User: The target is a type II toxin-antitoxin system HicB family antitoxin from Lactobacillus.

Target sequence: MIGWMVAYIIMKNYPVIAKEYDDDGHYFVVTSPNVQGMVVEGDTLDEAIEEASYDIADWFEVKGKIENAVDPSDWYLEDDEKLAYVPVNLINFYKKYGEAEEQ

Starting nanobody, numbered sequentially along the chain: QVQLVESGGGLVQPGGRLRLSCAASGFISRIRRMQWYRQSPGTERELVAAILLRTGISDYGDSVKGRFTISRDNAKTTVYLEMNSLKPEDTATYYCSAYEGPTRYWGRGTQVTVSS

Here is the predicted structure of the unmutated complex.
Amino acid sequence: MIGWMVAYIIMKNYPVIAKEYDDDGHYFVVTSPNVQGMVVEGDTLDEAIEEASYDIADWFEVKGKIENAVDPSDWYLEDDEKLAYVPVNLINFYKKYGEAEEQ
Amino acid sequence: QVQLVESGGGLVQPGGRLRLSCAASGFISRIRRMQWYRQSPGTERELVAAILLRTGISDYGDSVKGRFTISRDNAKTTVYLEMNSLKPEDTATYYCSAYEGPTRYWGRGTQVTVSS
Repeated sequence: MIGWMVAYIIMKNYPVIAKEYDDDGHYFVVTSPNVQGMVVEGDTLDEAIEEASYDIADWFEVKGKIENAVDPSDWYLEDDEKLAYVPVNLINFYKKYGEAEEQ
Repeated sequence: QVQLVESGGGLVQPGGRLRLSCAASGFISRIRRMQWYRQSPGTERELVAAILLRTGISDYGDSVKGRFTISRDNAKTTVYLEMNSLKPEDTATYYCSAYEGPTRYWGRGTQVTVSS
């Protein structure tokens, strides 16, 4: 009978790099130095962040472990790059690997 | 549902080259990106490369950067992995993946073995 307590602990925010493009309409690409091989896009920043949220969650599921958010304060950002935060839903990780890891 | 079929795996010598293909079929209209993963027995599955189908913008895992190239043919909803300068540590089953959040689809995999 603690369903919302479980839902509360399965959301985590992760820093990412967002870059805005205008060479084929306006769109955003999101990458992360700490999520190797993640590249997602969206027609809005919110859409790109949503796509990144799924990709980060899947990366943890493939690895079999959840990594804590890193401190991005020492990241090098190009002039056209911005720091953003992605809320990641980890419910599928816990369905696959169980609650014991978060205990 | 989405079906993914990999091909192009095989046995090669160190320093060799291979090209993998992954064809997507089924309900593919909402797939915006595709990836290659690999896994050896007893290890974690590793992200190798990803590509955005709209733009061709791509990224790579550190262990293959500079040696592997991902590309796409949107007319066929197919992605390729060009593997150059292959090393024994590249030996693995290579899996194609398509992500339509929150659902991930996997191919059955194709074996790449790098051995003298």

All structures and binding outcomes here are computed predictions, not laboratory measurements.

The first trial is L to K at position 52, in the binder's CDR2, where the leucine rests against the target's V29, V39, V40 and E41. What happens?

Reply: It is predicted to bind far worse, and the starting design stays. The complex is too uncertain to assign the lysine any contacts. Although the target's E41 is nearby, this patch is mostly valine, so the likely problem is burying a charge among nonpolar side chains.

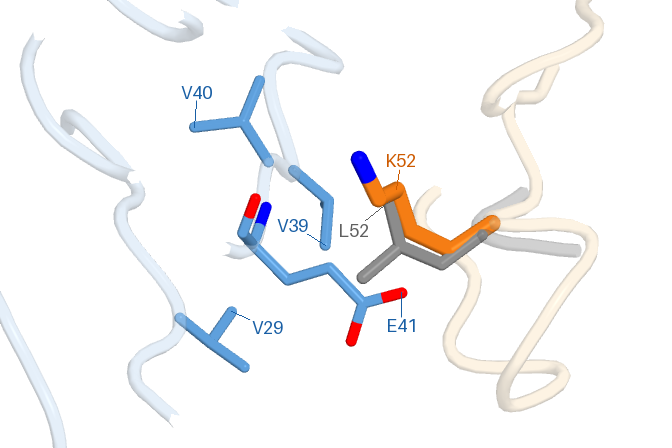
L to K at binder position 52 beside the target's V29, V39, V40 and E41, with the old side chain gray, the new one orange and target residues blue. Only one of the repeated predictions is pictured each time, with dashes for its possible hydrogen bonds; the text counts only contacts that most of the models share.

User: How about R to S at position 33, in CDR1? The arginine touches the target's V40 and forms salt bridges with its E51 and D55.

Reply: The ranking is about the same, so the substitution is not kept. Serine only grazes the target's V39. The arginine's salt bridges apparently give little net benefit, perhaps because pairing charges also means stripping water from them.

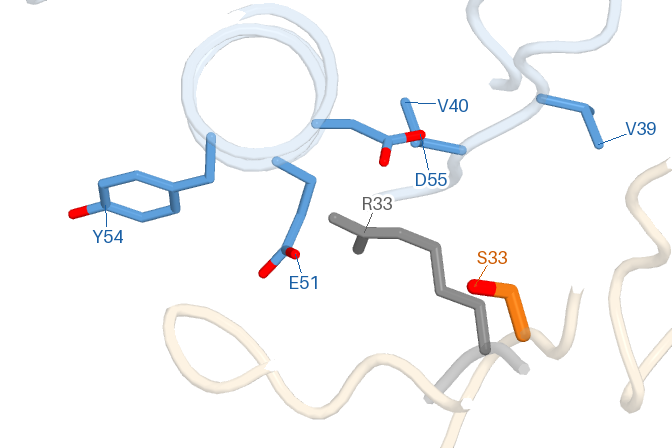
R to S at binder position 33, with the target's V39, V40, E51, Y54 and D55.

User: What if that same arginine is replaced another way, R to Y at position 33?

Reply: That comes out behind in the prediction. Tyrosine keeps the contact with the target's V40 but makes no salt bridges. Since serine loses them without penalty, the rigid, bulky ring is the more likely culprit.

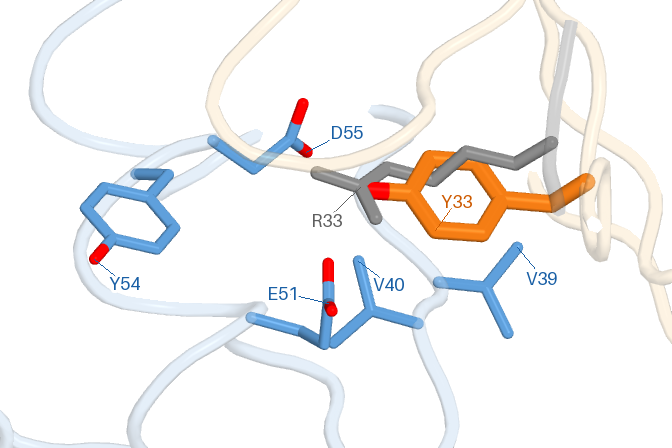
R to Y at binder position 33, with the target's V39, V40, E51, Y54 and D55.

User: Next is R to N at position 54, in CDR2. This arginine lies against the target's E41 and pairs with its D43.

Reply: It ranks about level with the starting design, which stays. Asparagine makes no lasting contact with the target, while the binder's framework E44 gains one with the target's K63. In this design, a small neutral side chain seems an acceptable stand-in for the arginine.

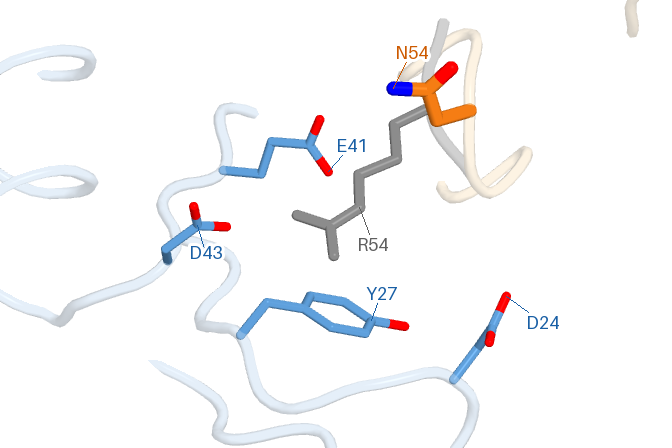
R to N at binder position 54, with the target's D24, Y27, E41 and D43.

User: And Y to T at position 99, in CDR3, where the tyrosine leans on the target's Y54 and D58?

Reply: Predicted binding hardly changes, and the tyrosine is retained. Threonine has no consistent contact with the target, which suggests the ring's contacts are not essential here.

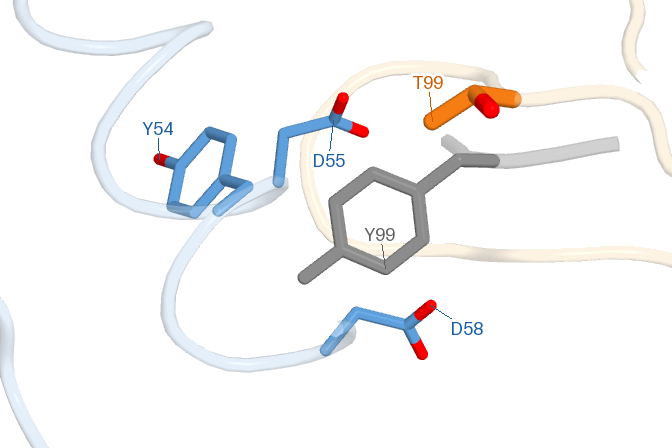
Y to T at binder position 99, with the target's Y54, D55 and D58.

User: Also in CDR3, the binder's P102 touches the target's Y54. What does P to K at position 102 do?

Reply: The prediction is about even, so proline stays. Lysine forms a salt bridge with the target's E50. The new charge pair may simply offset the loss of proline's contact and rigidity.

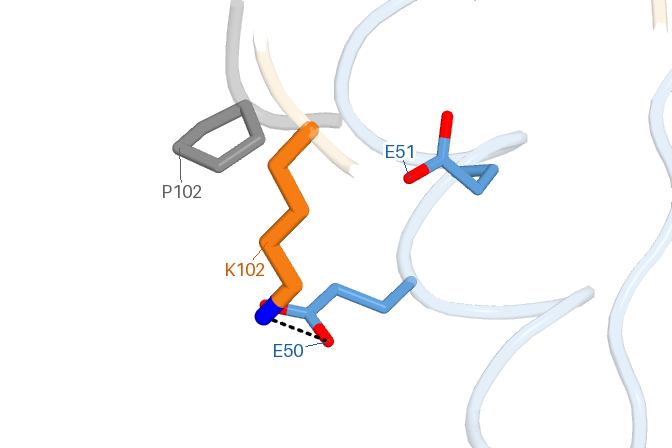
P to K at binder position 102, with the old binder laid onto the new pose and the target's E50 and E51 shown.

User: How does L to Y at position 52 fare? The leucine sits against the target's V29, V39, V40 and E41.

Reply: This design ranks lower and is set aside. Tyrosine touches the target's M38, V39 and V40, and hydrogen bonds to its D55 and the backbone of V39. Meanwhile, the binder's R33 loses the target's V40, its R54 loses the salt bridge to D43, and its D62 no longer rests against Q36. The larger ring probably shifts the interface, costing more than its hydrogen bonds return.

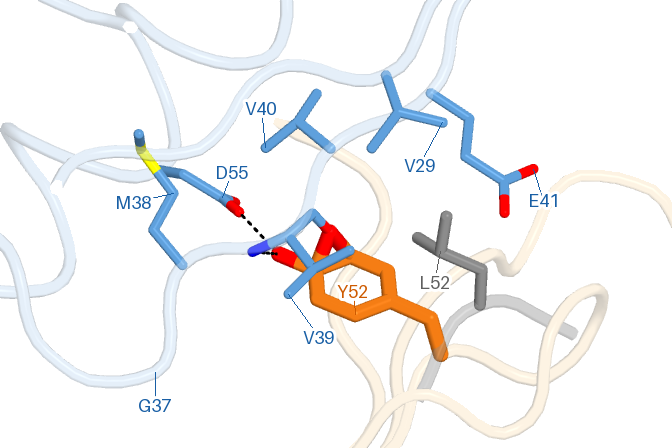
L to Y at binder position 52, with the target's V29, G37, M38, V39, V40, E41 and D55.

User: What about S to N at position 58, a CDR2 residue that only brushes the target's V39?

Reply: There is no real change in rank, and serine stays. Asparagine finds no stable partner on the target, consistent with a position at the margin of the interface.

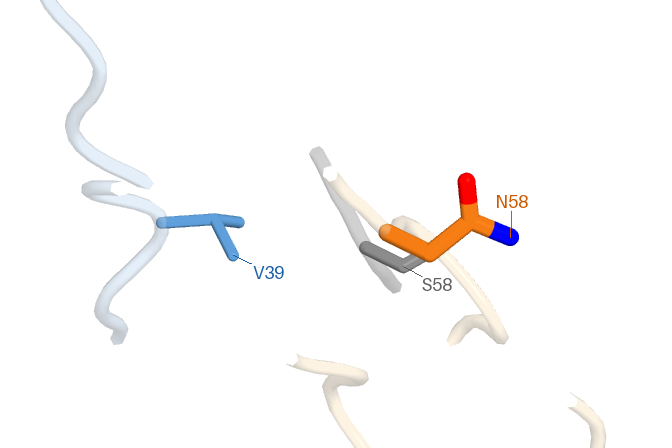
S to N at binder position 58, with the target's V39.

User: The next trial is R to K at position 104, in CDR3. The arginine forms salt bridges with the target's D55 and D58.

Reply: It is predicted to bind about as well, and is not carried forward. Lysine lies against the target's D58 and keeps only that salt bridge. Elsewhere, the binder's E44, R54 and Y99 gain contacts with the target's K63, D24 and D55, respectively. Either positive side chain seems to serve here.

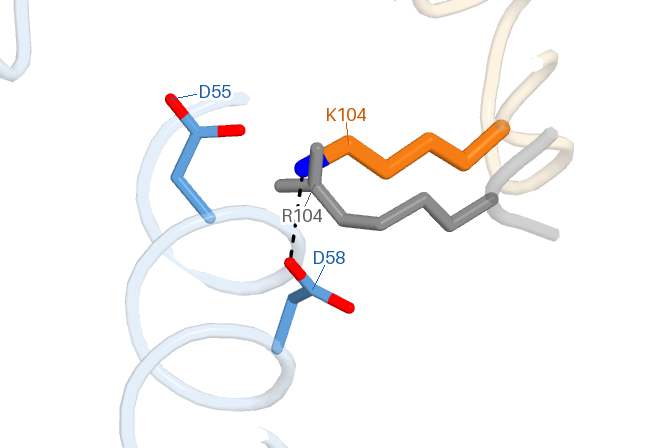
R to K at binder position 104, with the target's D55 and D58.

User: What comes of T to S at position 55, in CDR2, where the threonine rests on the target's Y27?

Reply: It comes out ahead in the prediction and becomes the best design so far. Serine still touches the target's Y27, so the contacts do not explain the gain. Removing threonine's methyl group may let the loop settle more comfortably against the ring.

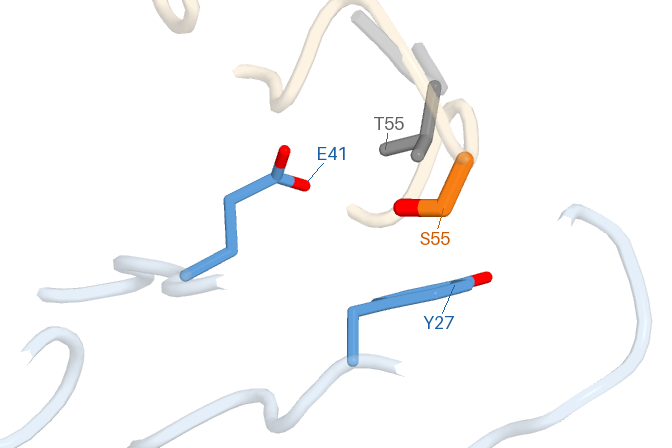
T to S at binder position 55, with the target's Y27 and E41.

User: With the binder's S55 in place, what about Y to L at position 99? Here the tyrosine contacts the target's Y54.

Reply: Predicted binding is worse than for the best design so far, so tyrosine stays. Leucine just skims the target's D55. The binder's R32 gains a salt bridge with the target's E47, while its R54 loses one with E41. Threonine is tolerated in the starting design, so losing the ring is probably not the whole story. A purely nonpolar side chain may suit this acidic helix less than one bearing a hydroxyl.

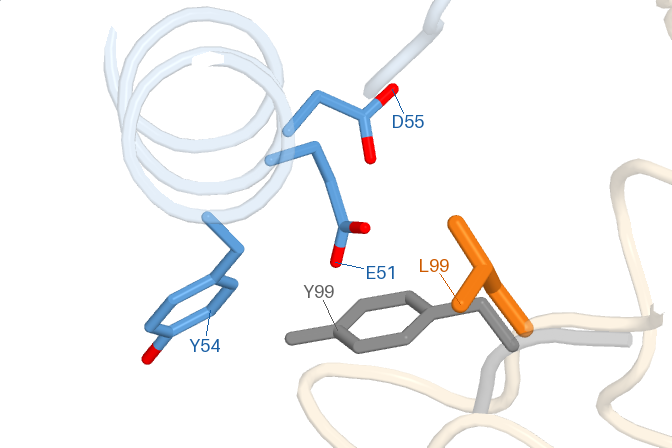
Y to L at binder position 99, with the target's E51, Y54 and D55.

User: Then there is I to V at position 57, in CDR2. The isoleucine nestles against the target's Y21 and V29.

Reply: This one ranks higher, and the best design so far now carries both S55 and V57. Valine keeps the target's V29 and trades Y21 for V39. The binder's R32 gains a salt bridge with the target's E41 and its R33 gains contact with V39, while its R104 loses the bridge to D55. The shorter side chain plausibly seats CDR2 better on the target's valines.

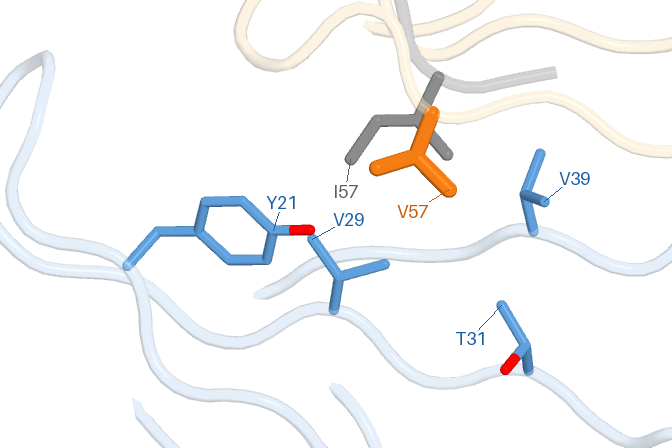
I to V at binder position 57, with the target's Y21, V29, T31 and V39.

User: What does L to I at position 52 do on that design? The leucine still touches the target's V29, V39, V40 and E41.

Reply: It falls far behind in the prediction, and leucine stays. Isoleucine touches the same target residues, so those contacts alone do not explain the drop. The binder's R33 moves from the target's V39 to V40, and its R54 loses the salt bridge with E41. Isoleucine branches closer to the backbone, which may disturb the fit. With lysine and tyrosine also ranking lower, the site appears to need leucine's shape as well as its nonpolar character.

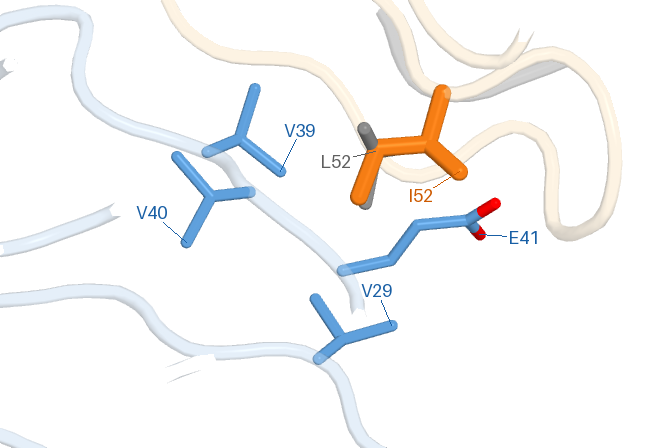
L to I at binder position 52, with the target's V29, V39, V40 and E41.

User: How about R to H at position 54? In the best design so far, the arginine lies against the target's D24 and Y27 and forms salt bridges with its E41 and D43.

Reply: The design is predicted to bind far worse and is dropped. Histidine makes only glancing contact with the target's D24 and E41. The binder's R33 loses its contact and backbone hydrogen bond with the target's V39. The binder's R33, E44 and R104 gain contacts with the target's D55, K65 and D58, respectively, without making up for it. Histidine is shorter and mostly uncharged, but asparagine is too and is tolerated in the starting design. The arginine may matter more now that it is more extensively engaged.

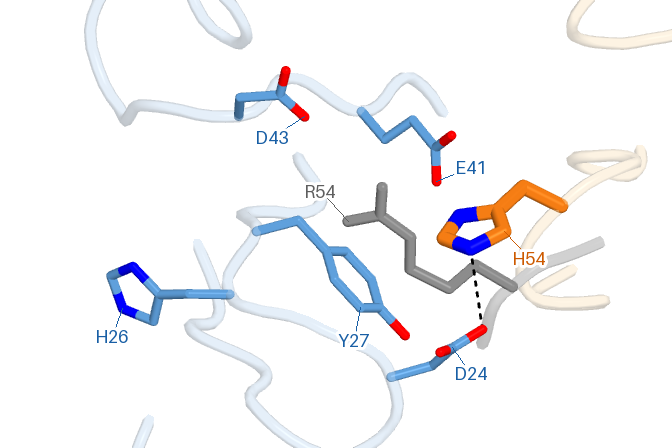
R to H at binder position 54, with the target's D24, H26, Y27, E41 and D43.

User: And R to E at position 54, replacing that same arginine?

Reply: It ranks far lower, so arginine stays. Glutamate hardly reaches the target's E41. The binder's R32 loses its salt bridge to E41, and its R33 lets go of the target's V39. In the binder's framework, Y37 gains contact with the target's W59 and V62, and R45 with V62. Repulsion from the acidic patch probably shifts the binder, though the histidine result suggests that losing the arginine is itself costly in this design.

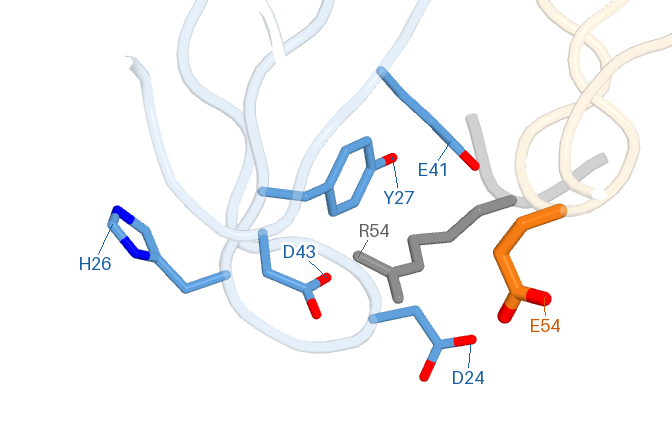
R to E at binder position 54, with the target's D24, H26, Y27, E41 and D43.

User: What happens with two substitutions together, R to K at position 33 and S to L at position 58? The arginine touches the target's V39, hydrogen bonds to its backbone and pairs with the target's D55. The serine only grazes V39.

Reply: The pair comes out ahead in the prediction, and both are kept. Lysine preserves the backbone hydrogen bond and the salt bridge but no longer lies against the target's V39. Leucine, like serine, only brushes V39, and the binder's D62 loses a hydrogen bond to the target's Q36. These contacts do not explain the gain, and neither substitution is tried alone, so neither can take the credit.

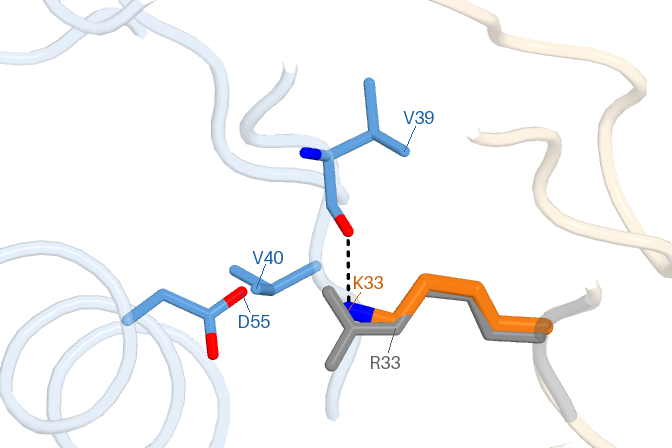
R to K at binder position 33, with the target's V39, V40 and D55.

User: Which design is best overall?

Reply: The one carrying K33, S55, V57 and L58. It is predicted to bind far better than the starting design, with a confidently modelled interface.

Final sequence: QVQLVESGGGLVQPGGRLRLSCAASGFISRIRKMQWYRQSPGTERELVAAILLRSGVLDYGDSVKGRFTISRDNAKTTVYLEMNSLKPEDTATYYCSAYEGPTRYWGRGTQVTVSS

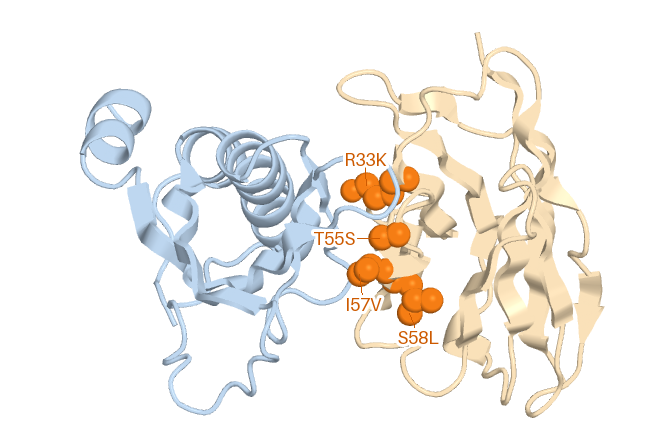
The whole final complex, with the target pale blue, the binder pale orange and the side chains that differ from the start as orange spheres.

User: What does this target want from a binder?

Reply: The predictions favor a closely fitting CDR2. At its center, the binder's L52 sits against the target's V29, V39, V40 and E41. Small side chains suit the nearby positions: valine at 57 against the target's V29 and V39, and serine at 55 against its Y21 and Y27.

Around that core, the favored design meets the target's acidic residues with positive charges. The binder's R54 pairs with E41 and D43, its R32 with E47, and its K33 with D55 while also hydrogen bonding to the backbone of V39. The binder's Y99 hydrogen bonds to the target's E51. Untested supporting contacts include the binder's D59 and Y60 with the target's G37 backbone, and its E44 with the target's K96.

The predictions argue against charge, an aromatic ring or even isoleucine at binder position 52, tyrosine at 33, leucine at 99, and histidine or glutamate at 54. Positions 102 and 104 tolerate lysine without benefit. Overall, they favor a precise fit on the valine patch over simply adding salt bridges or hydrogen bonds.